# Shaping an antibody interface against ferredoxin

The target, ferredoxin: MATYKIIYDREACIGAGVCAAVADKVWVMNDDGKADLVGGKEENGKWVREIDESELEANKQAAEGCPAVVIEIVNKDTDEKVFPK

The starting antibody Fv: VH: DVQLQESGPSLVKPSQTLSLTCSVTGDTSTLYIWSWIRKFPGNRLEYMGYVVIIGSIFYNPSLKSRISITRDTSKNQYYLDLNSVTTEDTATYYCANNLGAYWGQGTLVTVSA VL: DIVLTQSPATLSVTPGNSVSLSCRASQSVSMALHWYQQKSHESPRLLIKYASELESGIPSRFRGRGRGTRFRLSINSVETEDFGMYFCQQSRTDPFTFGGGTKLEIK

Predicted starting complex, target first:
């Protein structure tokens, strides 16, 4: 089963909240007005989490719906970017 | 399938409140960002503010406490109120969804004594 | 506020030729840069989202490129229906801002 990596720039988040609206199992809004990546770990100033193929479509919508482009998705097996292209 | 239509007055006097309605028809299930944008004479566009379906609201600081954007989900409508208008608020006002994937036809509002 | 500077202000072209329009941001907007067309007496129309992604229904002669502070919109083999105003817009930082526009007109 293919594995994907979410890379989230929380510092750049403007708090629009589309990610939490479309993928609420992976994204929740924090009291500071920014989204949290549930189960994410901080690496090099960004938040990183793995997801499997069953979660991919909702998180693509979250990434594509975020006006500030703070969510990247990479295919972990191939290193190809799913978003942004 | 998604259609947006602005409605409201075309002439407003200085110091009054400009109030506009955006009516949305069609499938709204994917419309996450609900915006007001205006175009001044001379082709200058301004993003006035937006509301996200989870309730987050942003207002352009240039409009500060003069602007209010509200939404009535039961009617598929959202509203713009702009207080204390001057002739500099004369513009064509647009409602738009999802960063301009859908636009209303626009309504010209003239502020004149 | 992020300032978007579009150049040239006016671009005259004979139908069939290709053009490139520029948008420069005062600071990085990553790929949060969008292109709109607006013809006389019409609402704006989204052409390109997120720097390079063609919006559904937009002809493939339109192409967006760029990242960070420098962006271009290309139109291959301009058609008569393409004349009008073109605006870039950033959504990286609130408030979202537009460029001043480029007028594409017949030569």
């Amino acid at each position: 089963m293919a594995t994907y990596k979410i890379i989230y720039d929380r510092e750049a988040c403007i708090g629009a909240g589309v990610c939490a609206a479309v993928a609420d199992k992976v994204w929740v809004m924090n009291d500071d007005g920014k989204a949290d990546l549930v189960g994410g770990k901080e690496e090099n100033g960004k938040w990183v989490r793995e997801i499997d193929e069953s979660e991919l479509e909702a998180n693509k919508q979250a990434a594509e719906g975020c006006p500030a482009v703070v969510i990247e998705i990479v295919n972990k097996d191939t290193d190809e970017k799913v978003f942004p292209k | 399938d998604v259609q947006l239509q602005e409605s409201g007055p075309s002439l407003v006097k200085p110091s009054q409140t400009l109030s506009l309605t955006c009516s949305v028809t069609g499938d709204t299930s994917t419309l996450y960002i609900w915006s007001w944008i205006r175009k001044f004479p001379g082709n200058r566009l301004e993003y006035m503010g937006y509301v996200v379906i989870i309730g987050s609201i942003f207002y352009n600081p240039s409009l500060k406490s003069r602007i209010s954007i509200t939404r009535d989900t039961s009617k598929n409508q959202y509203y713009l109120d702009l207080n204390s208008v001057t002739t500099e608020d004369t513009a064509t006002y647009y409602c738009a969804n999802n960063l301009g994937a859908y636009w209303g036809q626009g309504t010209l509002v003239t502020v004149s004594a | 506020d992020i300032v978007l500077t579009q150049s040239p202000a006016t671009l005259s072209v004979t139908p069939g030729n290709s053009v490139s329009l520029s948008c420069r941001a005062s600071q990085s907007v990553s790929m949060a840069l969008h292109w709109y067309q607006q013809k006389s007496h019409e609402s704006p129309r989204l052409l390109i989202k997120y720097a390079s992604e063609l919006e559904s229904g937009i002809p493939s002669r339109f192409r967006g490129r760029g990242r960070g502070t420098r962006f271009r919109l290309s139109i291959n083999s301009v058609e008569t229906e393409d004349f009008g105003m073109y605006f870039c817009q950033q959504s990286r930082t609130d408030p979202f801002t537009f460029g001043g526009g480029t007028k594409l007109e017949i030569k």

Residues are numbered sequentially along each chain. HC and LC mark the antibody's heavy and light chains, and unprefixed residues belong to the target. All structures and binding effects described here were computed, and none was measured.

The site was largely nonpolar. The HC loops covered the target's A16, G17, V18, A21 and V22, the LC loops lay along E64 to V69, and both chains met at P67. Each variant was built on and compared with the working design, the best one up to that point.

## The central loop and its neighbours

The first variant carried LC S91Y, and predicted affinity worsened. Serine had hydrogen-bonded to the backbone of P67. Tyrosine packed against P67 and V69 but gave up that bond, while LC Y50 and LC R92 each lost a backbone bond too. The ring may have been too bulky for this spot.

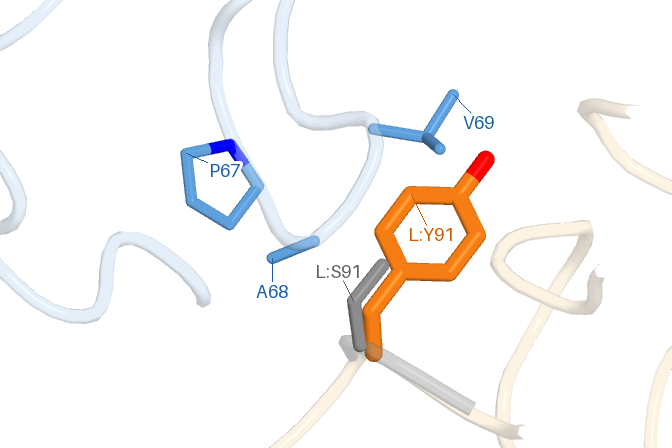
LC S91Y beside target P67, A68 and V69, with the old side chain gray, the new one orange and target residues blue. The close-ups each come from a single predicted structure, whose polar contacts are dashed; some don't hold up in repeat predictions, and the text doesn't count them.

With HC I33Y, binding was predicted to improve. Isoleucine had rested against V18 and P67. Tyrosine kept V18, reached A16 and hydrogen-bonded to the backbone of G65. Pairing a broad ring with a polar tip probably outweighed the contacts lost elsewhere, and this variant became the working design.

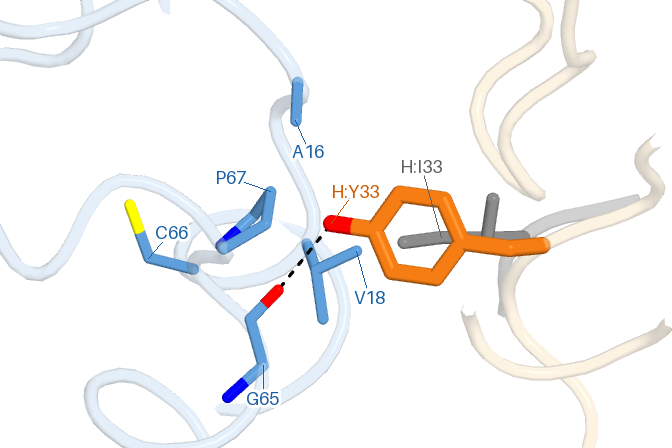
HC I33Y with target A16, V18 and G65 to P67.

Where LC F96Y was made, computed affinity fell sharply. Phenylalanine had packed against I14 and P67, whereas tyrosine only grazed them. The two differ by just a hydroxyl, which suggests that this nonpolar patch had no room or partner for one.

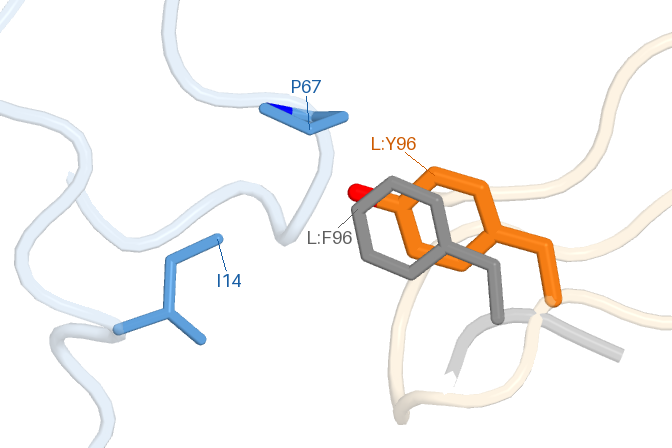
LC F96Y near target I14 and P67.

Next came LC S91M, which weakened predicted binding. Methionine kept the packing on P67 and the main-chain bond to A68 but, like tyrosine, lost the hydrogen bond to P67. Both results pointed to the value of serine's small, well-placed hydroxyl.

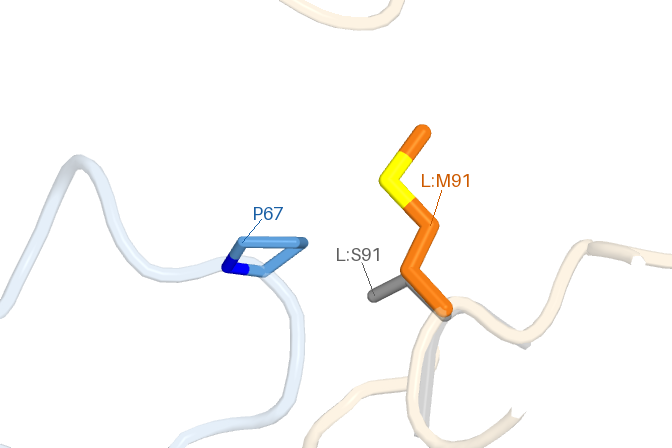
LC S91M beside target P67.

HC Y33D, LC A32L and LC S91N were combined, and predicted affinity worsened greatly. The complex could not be modelled reliably, so the new contacts were unknown. A charge replacing the ring, or crowding near P67 and A68, might have contributed, but the effects could not be separated.

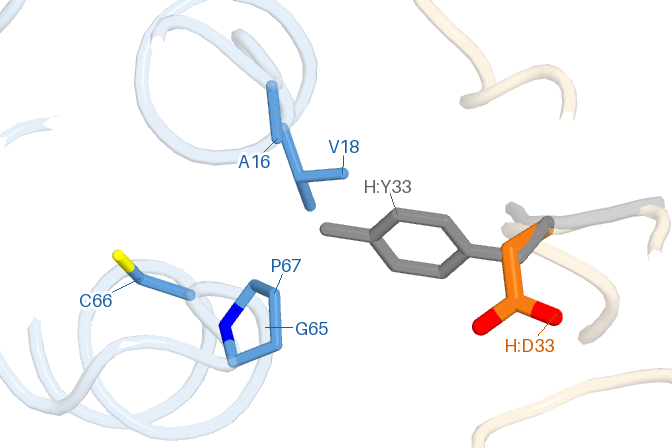
HC Y33D, laid onto the earlier design's pose, with target A16, V18 and G65 to P67.

## The heavy-chain face and surrounding loops

With HC I54L, LC L33F and LC P95H, the model indicated stronger binding. HC L54 touched both G17 and A21, where isoleucine had reached only G17. Neither LC position contacted the target steadily before or after, yet LC Y50 regained a bond to the C66 backbone and LC D94 met I14. Indirect loop adjustments may have helped, though no single change could be credited. All three entered the working design.

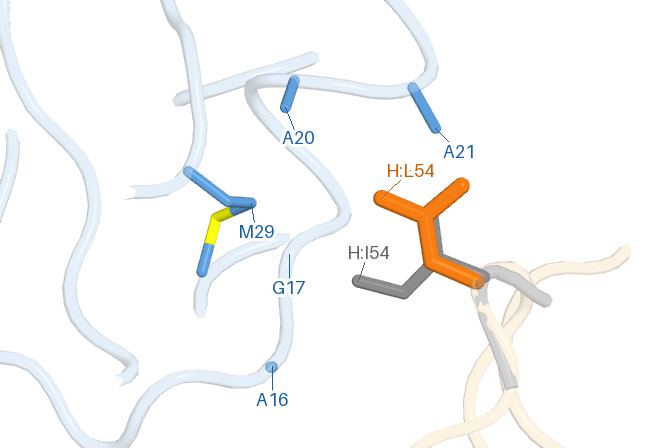
HC I54L with target A16, G17, A20, A21 and M29.

Where HC Y33L was made, predicted affinity slipped. Tyrosine had covered A16, V18 and P67 and bonded to G65, while leucine merely brushed P67. Hydrophobicity alone seemed insufficient without the ring's reach and hydroxyl.

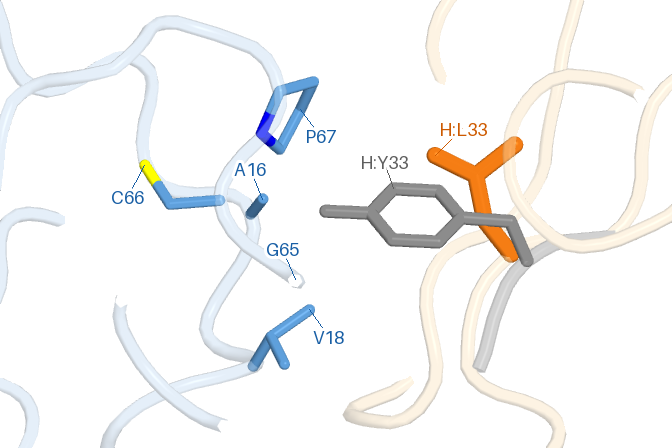
HC Y33L with target A16, V18 and G65 to P67.

The next variant joined HC Y33H, HC L99F and LC Y50F, and computed binding declined. Histidine made no lasting contact. LC F50 kept its packing but, lacking a hydroxyl, lost the bonds to the E64 and C66 backbones. HC F99 added contact with G65, which apparently did not offset these losses.

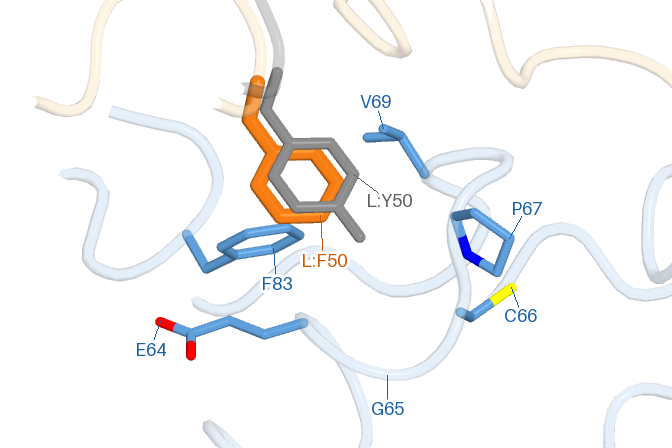
LC Y50F with target E64 to P67, V69 and F83.

For HC Y33R, predicted affinity dropped steeply. No trustworthy bound arrangement emerged, so contacts could not explain the result. A flexible, charged side chain was plausibly a poor match for the nonpolar surface that tyrosine had covered.

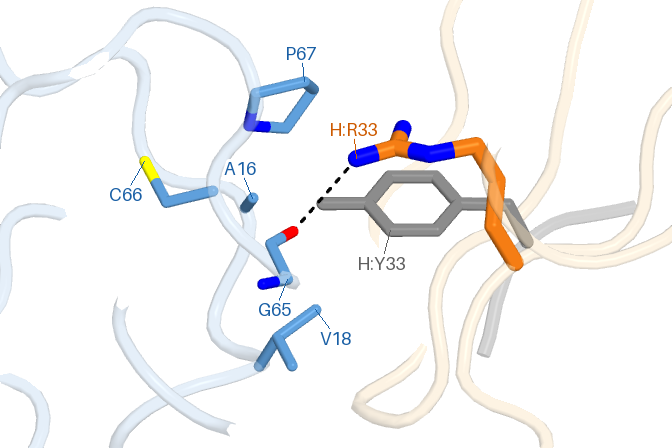
HC Y33R with target A16, V18 and G65 to P67.

With HC Y33N, LC Y50F and LC F96W, binding was expected to weaken. Asparagine had no stable contact, and LC F50 lost both hydrogen bonds along with its packing on E64 and P67. Tryptophan still lay against P67, but whether it was tolerated remained unclear amid the other changes.

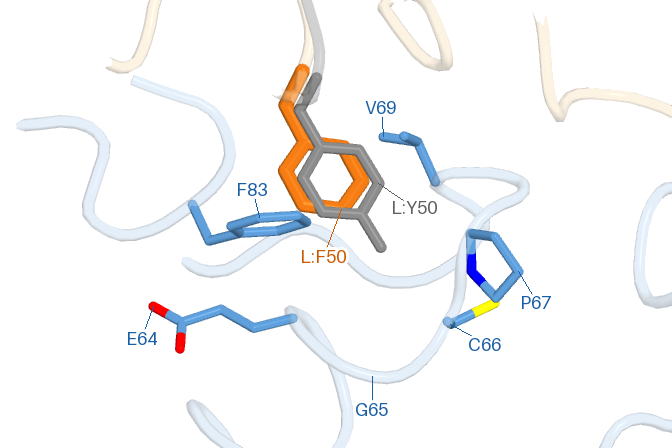
LC Y50F alongside target E64 to P67, V69 and F83.

## The rim and adjoining contacts

Where HC Y32T was made, computed affinity was roughly preserved. Threonine kept the contact with V18 and lost that with V22, suggesting that V22 contributed little. The working design retained tyrosine.

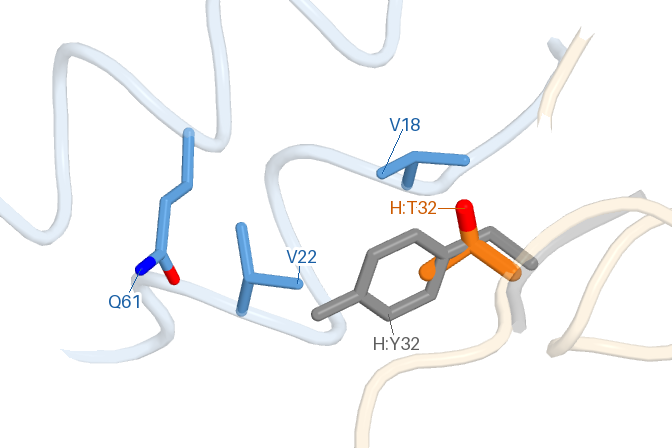
HC Y32T with target V18, V22 and Q61.

HC Y32M, HC Y33S and HC S56Q came together, and predicted binding worsened. Methionine maintained the packing on V18 and V22, and glutamine, like the serine before it, only skimmed G15. HC S33 held none of tyrosine's contacts, making it the likeliest cause.

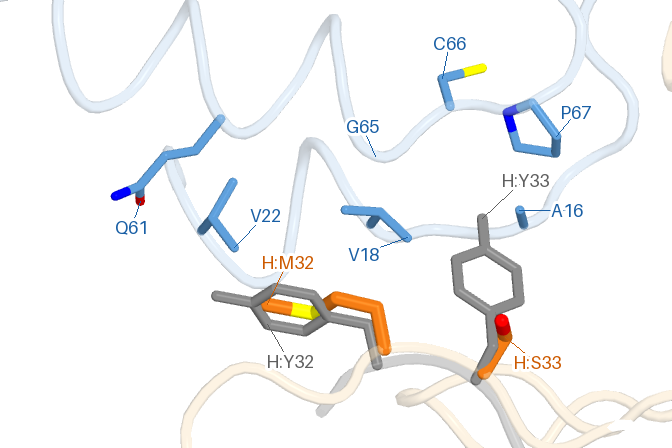
HC Y33S and HC Y32M with target A16, V18, V22, Q61 and G65 to P67.

For HC S56T, predicted affinity stayed about level. Both side chains only grazed G15, so the added methyl group seemed to have little to act on. The change was not carried forward.

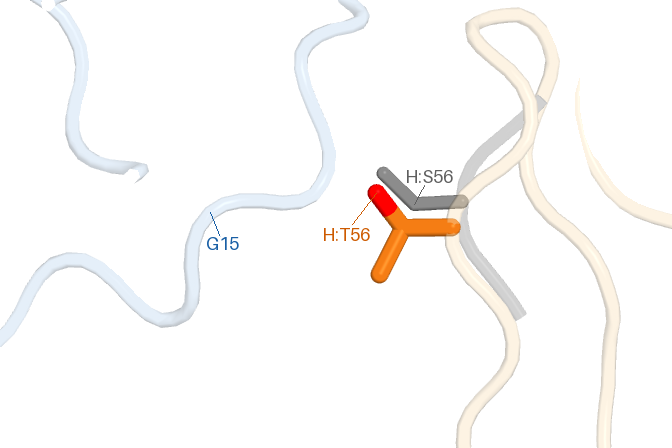
HC S56T beside target G15.

With LC Y50N, LC S52L and LC F96K, modelled binding was much weaker. Asparagine lost both backbone bonds and scarcely reached V69 and F83, lysine no longer packed on P67, and position 52 stayed marginal to K85. LC E53 gained a salt bridge to K85, but this apparently could not compensate for removing two aromatic rings.

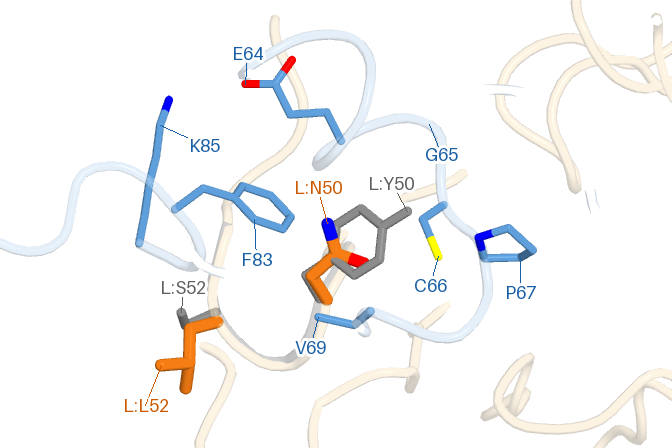
LC Y50N and LC S52L with target E64 to P67, V69, F83 and K85.

Where HC Y32M was made alone, predicted affinity held roughly steady, and the working design stayed as it was. Methionine covered V18 and V22 as tyrosine had. As with HC Y32T, the bond from LC Y50 to C66 disappeared at little apparent cost. This result supported the inference that the earlier combination had suffered from its other changes.

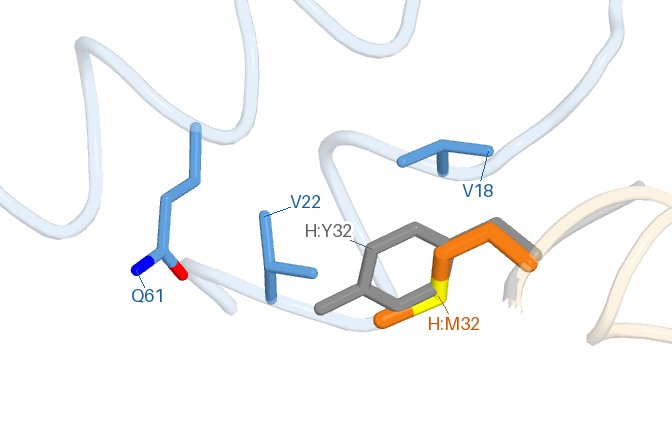
HC Y32M with target V18, V22 and Q61.

A variant with HC Y33I, HC S56Q and LC F33L showed weaker computed binding. Isoleucine kept only P67, and HC L54 exchanged A21 for M29. Glutamine stayed peripheral, and LC position 33 again made no steady contact. The decline fitted the earlier gain from HC I33Y, although the other changes may have contributed.

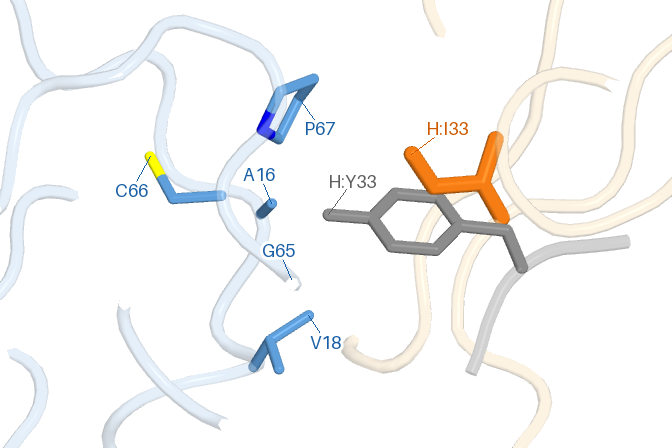
HC Y33I with target A16, V18 and G65 to P67.

## What the target wants from a binder

The best design carried HC I33Y, HC I54L, LC L33F and LC P95H. It was predicted to bind far better than the start, with a confidently modelled interface.

Its sequence: VH: DVQLQESGPSLVKPSQTLSLTCSVTGDTSTLYYWSWIRKFPGNRLEYMGYVVILGSIFYNPSLKSRISITRDTSKNQYYLDLNSVTTEDTATYYCANNLGAYWGQGTLVTVSA VL: DIVLTQSPATLSVTPGNSVSLSCRASQSVSMAFHWYQQKSHESPRLLIKYASELESGIPSRFRGRGRGTRFRLSINSVETEDFGMYFCQQSRTDHFTFGGGTKLEIK

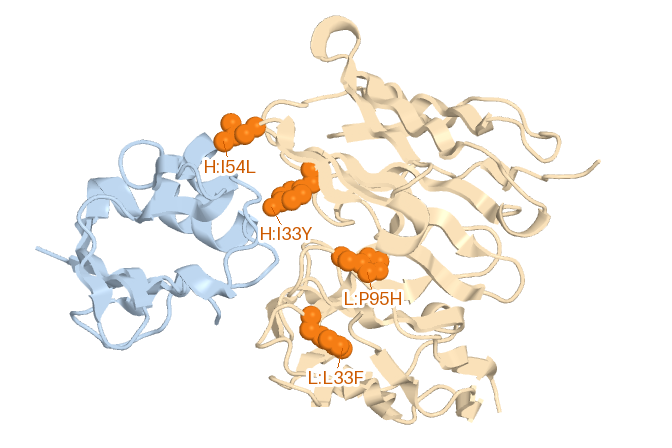
The final complex, with the target pale blue, the binder pale orange and side chains that differ from the start as orange spheres.

The predictions favored nonpolar packing around P67, combined with hydrogen bonds to the target's backbone. The clearest preferences were tyrosine at HC 33, spanning A16, V18 and P67 and bonding to G65; a small serine at LC 91, bonding to P67; and phenylalanine at LC 96, packed on the same proline.

Tyrosine at LC 50, which bonded to E64 and covered V69 and F83, also appeared worth keeping, although it was never changed alone. Leucine at HC 54 fitted over G17 and A21, but its predicted benefit was seen only together with LC F33 and LC H95. HC 32 and HC 56 tolerated the single changes tried without clear gain.

The predictions argued against charged, aliphatic or small polar replacements at HC 33, bulk at LC 91 and an added hydroxyl at LC 96. New contacts at the rim did not make up for losses at the centre.